# Reshaping a nanobody against a phage tail protein

The target is a phage tail protein from Pseudomonadota.

Target sequence: MQVTGRVFITVKGQRLRSKEGAKLRNFGEVERTGVEADTGVAGYKEATRIPEIECTLIHASDTSLSDLLNIKSENISFDTDTGRSYVLRGAWCTGAFELASGELNVKFQGMKCEEA

Starting nanobody, numbered sequentially along the chain: QVQLVESGGGLVQAGGSLRLSCTASGYTEGINVMAWYRQAPGKERELVAAITDGGVANYADSVKGRFTISRDNTKNTVSLQMDSLKPEDTAVYYCNAYTDEGIGDDDDGFWGQGTQVTVSS

The two are predicted to dock like this:
Amino acid sequence: MQVTGRVFITVKGQRLRSKEGAKLRNFGEVERTGVEADTGVAGYKEATRIPEIECTLIHASDTSLSDLLNIKSENISFDTDTGRSYVLRGAWCTGAFELASGELNVKFQGMKCEEA
Amino acid sequence: QVQLVESGGGLVQAGGSLRLSCTASGYTEGINVMAWYRQAPGKERELVAAITDGGVANYADSVKGRFTISRDNTKNTVSLQMDSLKPEDTAVYYCNAYTDEGIGDDDDGFWGQGTQVTVSS
């Protein structure tokens, strides 16, 4: 039986306490989307975006969280419970905001995302 | 709603320098990351450097130590100082801006038209 949806995020060797549903976007730094033309014929447009991890952290009151949110050019590991592993290289925190008491939504962006 | 205009490209000999500039106009309040990408003929567009509105800069390994990104928030301008240029730096360079609301419907953010940099050996 395969367990899905659980993701483990590690920064500077520290496993973050994140909720289920963390997302890794723009893997490979290229994304394709469909576009519509005036004639009704749809084409595809390649879109390039900065690679990004979005997650919700729990117990954000621990003393090390602000240090993690102030990272510059660090590697962030994104490991699924299905055995896939990714590294976001040269990462920084783009933003953080509180969703609820003790829960913080955080975005990390980086220079490159690689499958390990 | 945001227009980006690049300048500063051109032809330079290997070992030389160029400074690219990009000015944002229109509704610029939400821009939190500005970046330079480049695309050489036959290759995928690649992220070269990025800088946050707080001044945190990051670089591709291939340009680290040679390129410097900087940002002037009062002029809504991002610059890329390119030193010790090599023939492999030859590409079209694109300015890019990202906003907090740029997720989803604004997938690409905003792009300039590009400026050609050619480094001769």

Nothing here is measured: every structure and every effect on binding is a prediction.

## The binder's three loops

The first candidate changes Thr52 to Arg, Tyr98 to Lys, Asp107 to Tyr and Asp108 to Trp. In CDR2, Thr52 rests on target Trp92. In CDR3, Tyr98 hydrogen-bonds to the backbone of target Thr48 and Ile50, Asp107 makes a backbone bond to target Arg49, and Asp108 has no steady partner.

Predicted binding is far weaker, with no reliable placement on the target. Swapping contact residues for long, charged ones may be too disruptive.

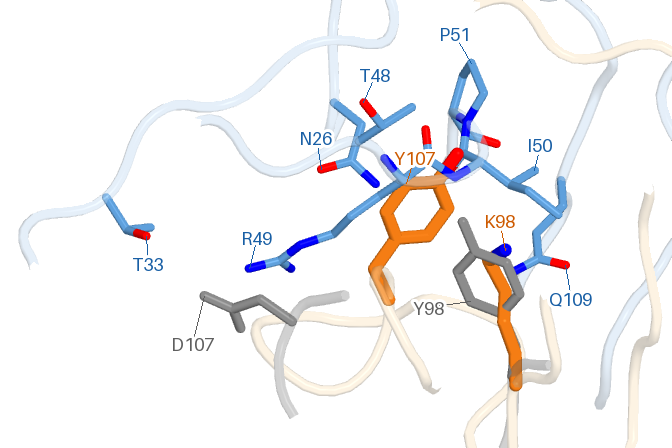
Asp107 to Tyr and Tyr98 to Lys, overlaid on the earlier pose near target Thr48, Arg49 and Ile50, with old side chains gray, new ones orange and target residues blue. Each close-up shows one of several predicted models, with close polar atoms joined by dashes; the text follows the consensus of the predictions, so the two can differ.

Next come Asn32 to Tyr, Val33 to Phe, Ala50 to Tyr and Tyr98 to Trp. The CDR1 pair, 32 and 33, grazes target Thr94, while Ala50 lies against target Trp92 and Tyr98 against target Ile50.

If you make these replacements, predicted binding plunges and no convincing complex forms. Every side chain grows, so crowding is plausible.

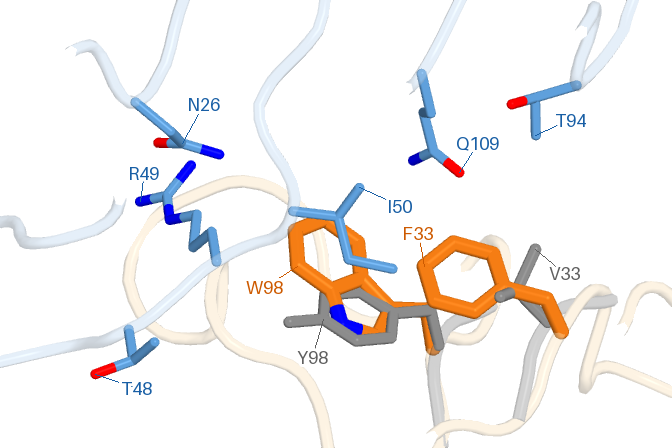
Tyr98 to Trp and Val33 to Phe, overlaid on the earlier pose near target Ile50, Thr94 and Gln109.

## CDR2 and its neighbours

This candidate takes Asn32 to Gln, Thr52 to Val, Asn58 to Glu and Tyr59 to Phe. Asn58 hydrogen-bonds to target Ser73 and, like Thr52, touches target Trp92. Asn32 and Tyr59 only brush the target.

Introducing these lowers predicted binding. The binder shifts, and Val52 adds contact with target Lys72. Glu58 keeps the Ser73 bond but leaves Trp92, a loss that may outweigh the gains.

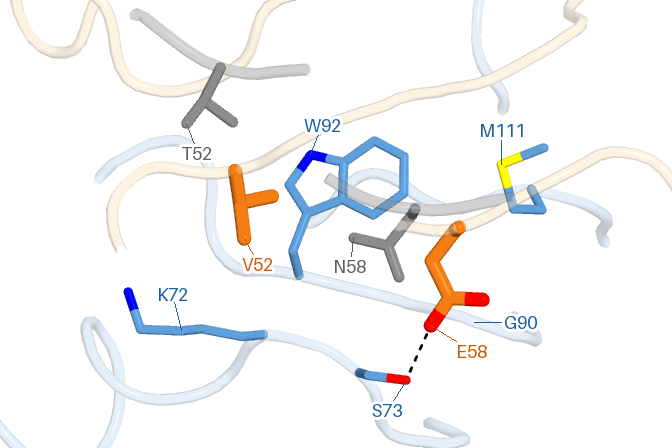
Asn58 to Glu and Thr52 to Val beside target Lys72, Ser73 and Trp92.

Another combines Asn32 to Tyr, Ala50 to Asp, Tyr59 to Trp and Asp100 to Phe. Only Ala50, on target Trp92, makes substantial contact beforehand.

As a result, computed affinity falls steeply, and the model cannot settle on a complex. A charge against the tryptophan ring could be costly, though the added aromatics are suspects too.

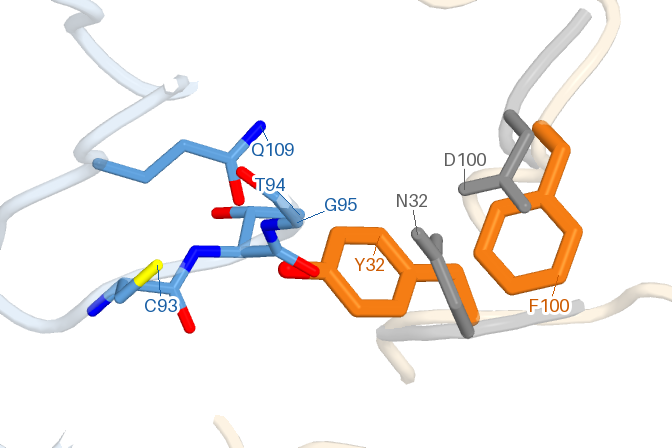
Asn32 to Tyr and Asp100 to Phe, overlaid on the earlier pose near target Thr94, Gly95 and Gln109.

## CDR3 along the target's strands

Now consider Val33 to Thr, Thr52 to Pro, Ile103 to Phe and Asp106 to Pro. Val33 skims target Gln109, Thr52 sits on target Trp92, Ile103 grazes target Lys107, and Asp106 has no regular contact.

The binder is now predicted to bind more readily, and all four replacements enter the baseline. In a shifted pose, Thr33 hydrogen-bonds to Gln109 and Pro52 stays on Trp92. Phe103 covers target Glu54, Cys55, Phe97 and Asn105, while Pro106 meets target Arg25. The ring probably buries more surface and the prolines may stiffen their loops, but the credit is shared.

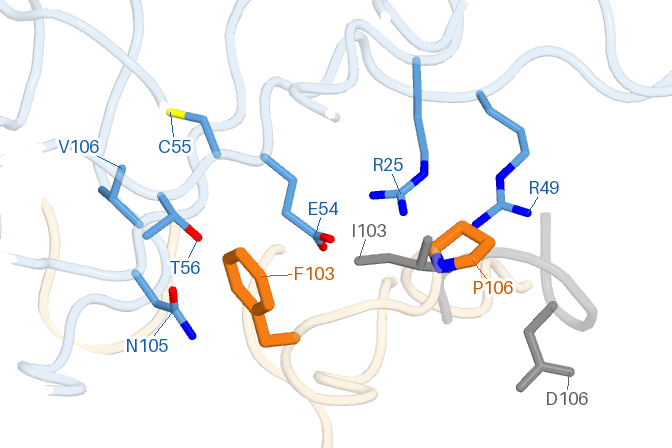
Ile103 to Phe and Asp106 to Pro near target Arg25, Glu54, Cys55 and Asn105, with the old binder overlaid on the new pose.

On this baseline come Gly102 to Pro, Phe103 to Pro, Asp105 to Tyr and Asp107 to Asn. Phe103 fills its new patch, Gly102 and Asp105 make backbone bonds to target Lys107, and binder Asp107 forms a salt bridge with that lysine.

Make these, and predicted binding stays about level, so the baseline stands. Those links to Lys107 go, but binder Glu101 supplies a backbone bond, and Pro103 touches target Phe97, Leu99 and Asn105. The loop seems able to compensate.

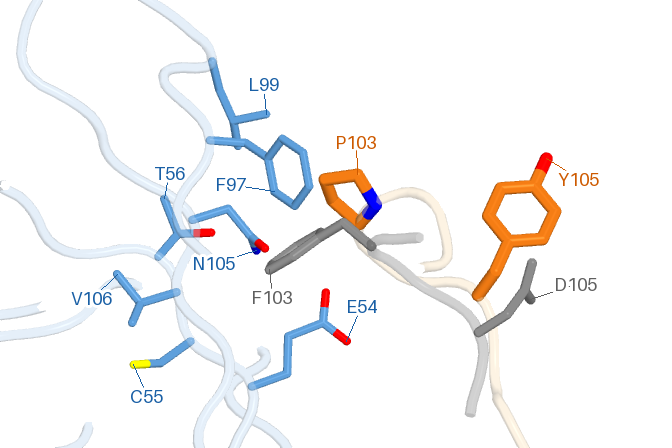
Phe103 to Pro and Asp105 to Tyr near target Phe97, Leu99 and Asn105.

The next set is Gly55 to Leu, Glu101 to Gln and Asp107 to Asn. The first two lack steady contacts, while Asp107 sits between target Lys107 and the like-charged target Glu52.

Introducing them leaves predicted binding much as it was, and none is kept. Asn107 hydrogen-bonds to both target residues, and binder Asp100 takes over the salt bridge. Relief from repulsion may offset the lost charge pairing at 107.

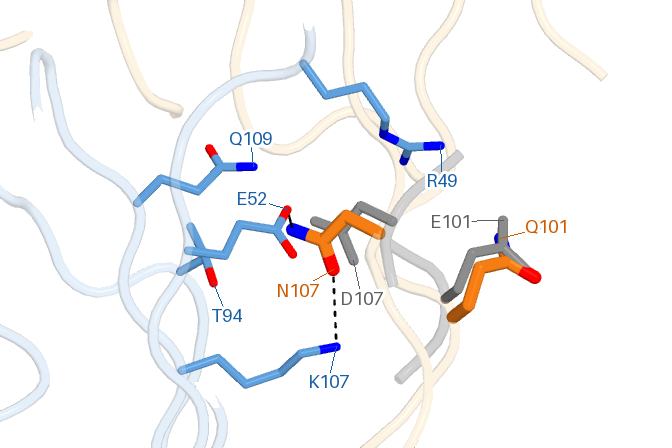
Asp107 to Asn and Glu101 to Gln near target Arg49, Glu52 and Lys107.

Then come Tyr98 to Phe, Phe103 to Tyr and Gly104 to Asp. Tyr98 bonds to the backbone of target Ile50, Phe103 covers target Phe97, and Gly104's backbone bonds to target Lys23, Arg25 and Glu54.

Computed affinity decreases as a result, and the pose moves. Phe98 lacks the hydroxyl for its bond, Tyr103 leaves Phe97, and Asp104 loses steady contact. Glycine may permit a backbone shape that aspartate resists.

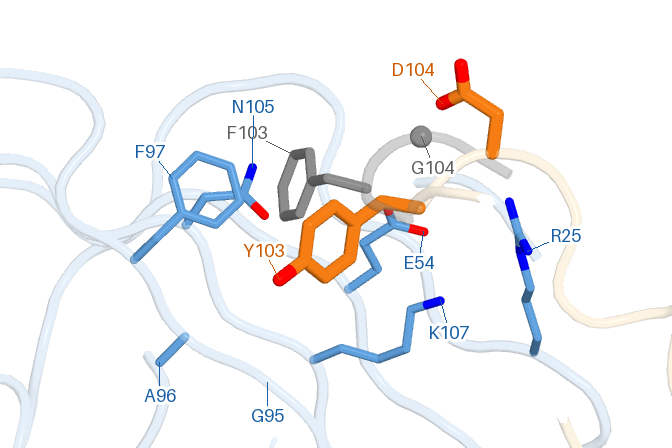
Phe103 to Tyr and Gly104 to Asp near target Arg25, Glu54, Phe97 and Lys107.

Another candidate has Tyr59 to Leu, Tyr98 to Gly and Gly102 to Tyr. The old residues respectively brush target Met111, hold target Ile50 and bond to target Lys107.

This binder is expected to bind far less readily. It shifts, Gly98 has no lasting contact, and Tyr102 lies on target Gly95. Losing both ring and hydroxyl at 98 probably removes an anchor.

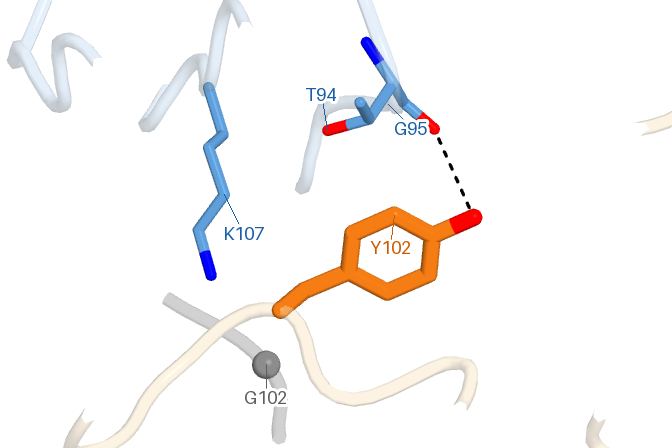
Gly102 to Tyr near target Thr94, Gly95 and Lys107.

## The Trp92 patch and the charged strands

Take Ala50 to Gly, Val56 to Trp, Pro106 to Asp and Asp107 to Lys. These positions contact target Trp92, Lys72, Arg25 and Lys107, respectively.

If you make all four, predicted binding collapses, leaving no dependable pose. The new lysine could repel target Lys107, and Gly50 offers Trp92 no side chain.

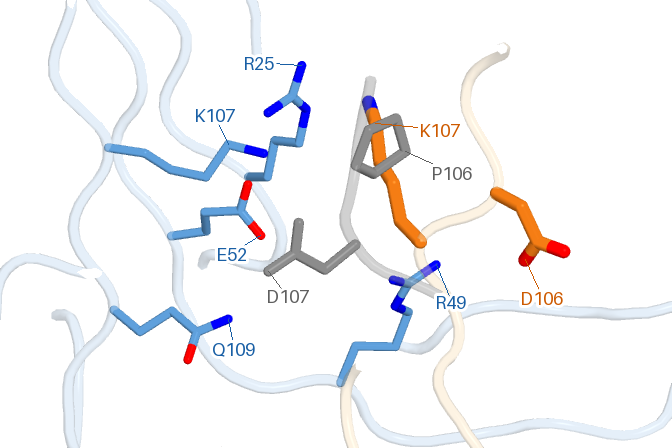
Asp107 to Lys and Pro106 to Asp, overlaid on the earlier pose near target Arg25, Glu52 and Lys107.

Next are Asn32 to Asp, Pro52 to Ser, Pro106 to Leu and Asp107 to Glu. Asn32 grazes target Thr94, the prolines lean on target Trp92 and Arg25, and Asp107 bonds to target Arg49, Lys107 and Gln109.

Introducing them sharply lowers predicted binding. Ser52 hardly reaches Trp92, and Leu106 and Glu107 merely skim Arg49. Keeping the charge at 107 seems insufficient when side-chain length and loop shape change.

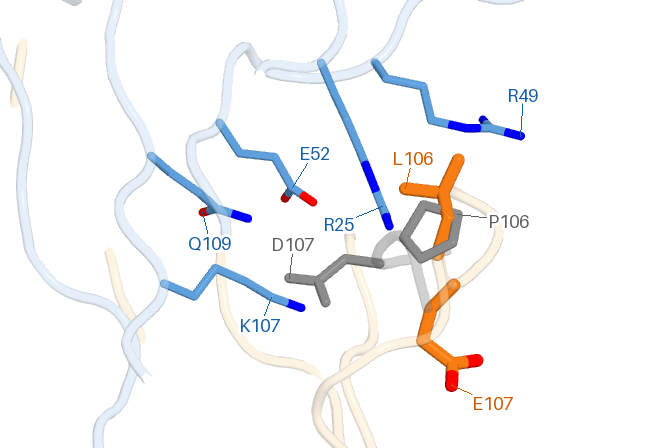
Asp107 to Glu and Pro106 to Leu near target Arg25, Arg49 and Lys107.

## CDR1 and the surrounding contacts

Here the replacements are Asn32 to Leu, Val56 to Thr and Tyr59 to Trp. Val56 rests against target Lys72, while the others lightly touch target Thr94 and Met111.

Computed affinity drops heavily. Leu32 settles onto Thr94, but the binder shifts: Thr56 and Asn58 loosen from Lys72, and Tyr98 stops packing against target Ile50. A local gain may cost better contacts elsewhere.

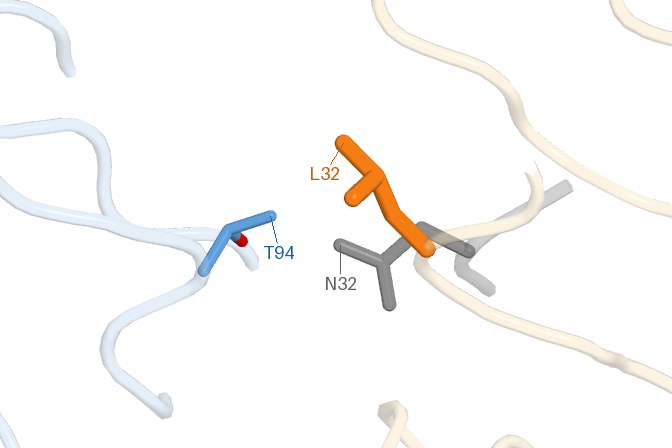
Asn32 to Leu beside target Thr94.

Now come Thr33 to Lys, Tyr98 to Arg and Gly102 to Leu, at residues that hydrogen-bond to target Gln109, Ile50 and Lys107, respectively.

The binder is predicted to bind much less readily and has no credible placement. Long cations may fit poorly near target Arg49 and Lys107.

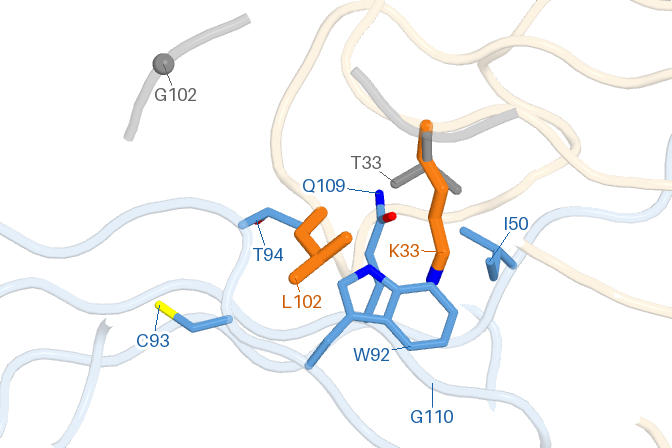
Thr33 to Lys and Gly102 to Leu, overlaid on the earlier pose near target Trp92, Thr94 and Gln109.

## The acidic stretch of CDR3

This candidate pairs Glu101 to Gln and Asp107 to Asn with Asp108 to Glu. Only Asp107 has steady contacts, and it lies near target Glu52.

Make these, and predicted binding goes up, giving a new baseline. Asn107 makes backbone bonds to target Arg49 and Glu52 and hydrogen-bonds to target Thr94, while binder Asp100 pairs with target Lys107. Removing repulsion may help, yet the same two amides made no clear difference alongside Gly55 to Leu. Neither Leu55 nor Glu108 holds the target, so the gap has no obvious explanation.

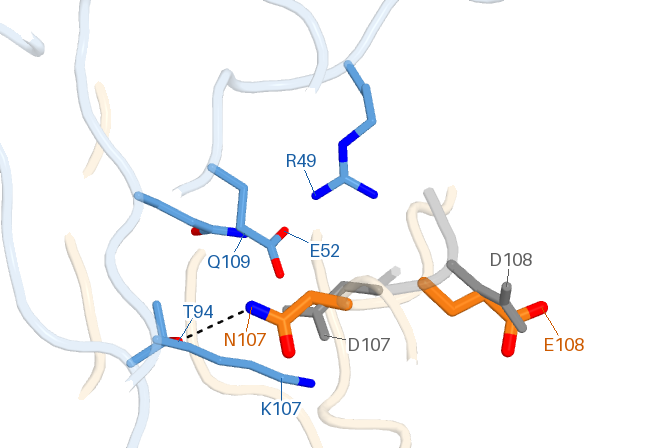
Asp107 to Asn and Asp108 to Glu near target Arg49, Glu52, Thr94 and Lys107.

## Both sides of the interface

From there, a candidate changes Asn58 to Glu, Asn96 to Tyr and Phe103 to Thr. Asn58 bonds to target Lys72 and Ser73, Asn96 has no steady partner, and Phe103 spans the patch around target Phe97.

Introducing these greatly lowers predicted binding. Glu58 keeps Ser73 but loses Lys72, Tyr96 scarcely touches the target, and Thr103 retains only target Asn105. Binder Tyr98 also loses its hydrogen bond. Uncovering the nonpolar patch probably contributes.

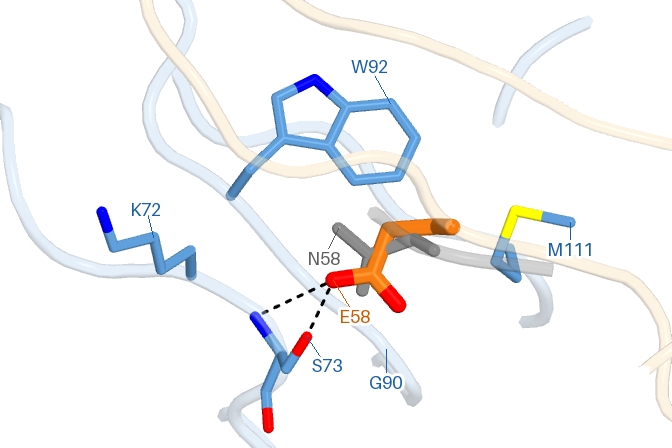
Asn58 to Glu near target Lys72, Ser73, Trp92 and Met111.

Another makes Thr33 to Ala, Pro52 to Asp, Gly55 to Asn and Asp105 to Gly. Thr33 and Pro52 both press on target Trp92, Gly55 grazes target Lys72, and Asp105's backbone bonds to target Lys107.

As a result, computed affinity falls a long way, with no trustworthy complex. Stripping Thr33's hydroxyl and putting a charge beside Trp92 are plausible causes.

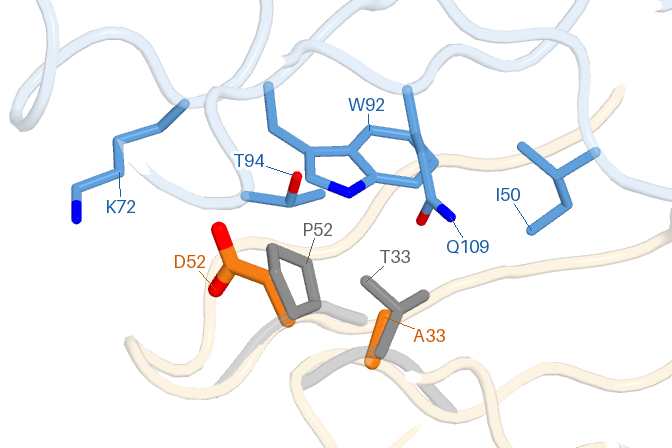
Thr33 to Ala and Pro52 to Asp, overlaid on the earlier pose near target Lys72, Trp92 and Gln109.

## What this target wants

The best design carries Thr33, Pro52, Gln101, Phe103, Pro106, Asn107 and Glu108. It is predicted to bind far better than the start, with a confidently modelled interface.

Final sequence: QVQLVESGGGLVQAGGSLRLSCTASGYTEGINTMAWYRQAPGKERELVAAIPDGGVANYADSVKGRFTISRDNTKNTVSLQMDSLKPEDTAVYYCNAYTDQGFGDPNEGFWGQGTQVTVSS

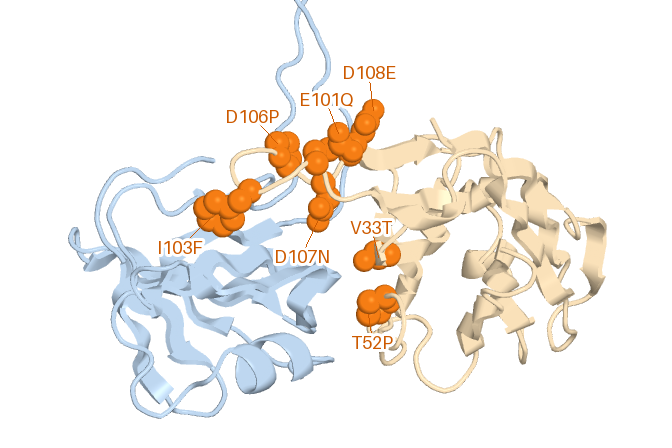
The final complex, with the target pale blue, the binder pale orange and side chains that differ from the start as orange spheres.

Because replacements came in groups, the preferences at individual positions are inferences. Around target Trp92, the predictions favor compact, uncharged binder residues: Thr33 with its hydrogen-bonding hydroxyl, Ala50, Pro52 and Asn58, with Val56 on nearby target Lys72. Binder Tyr98 offers target Ile50 both a ring and a hydroxyl, supported by framework Tyr37, Leu47 and Trp111.

In CDR3, they favor a nonpolar ring at 103 over target Phe97, best seen with Phe, although Pro is tolerated in one combination. Gly104 and Pro106 follow the target's strands, Asp100 pairs with target Lys107, and a short polar residue suits binder position 107, with Asn in the best design.

The predictions argue against combinations that replace Tyr98, add bulk or charge beside target Trp92, enlarge Asn32, or put long side chains at binder position 107.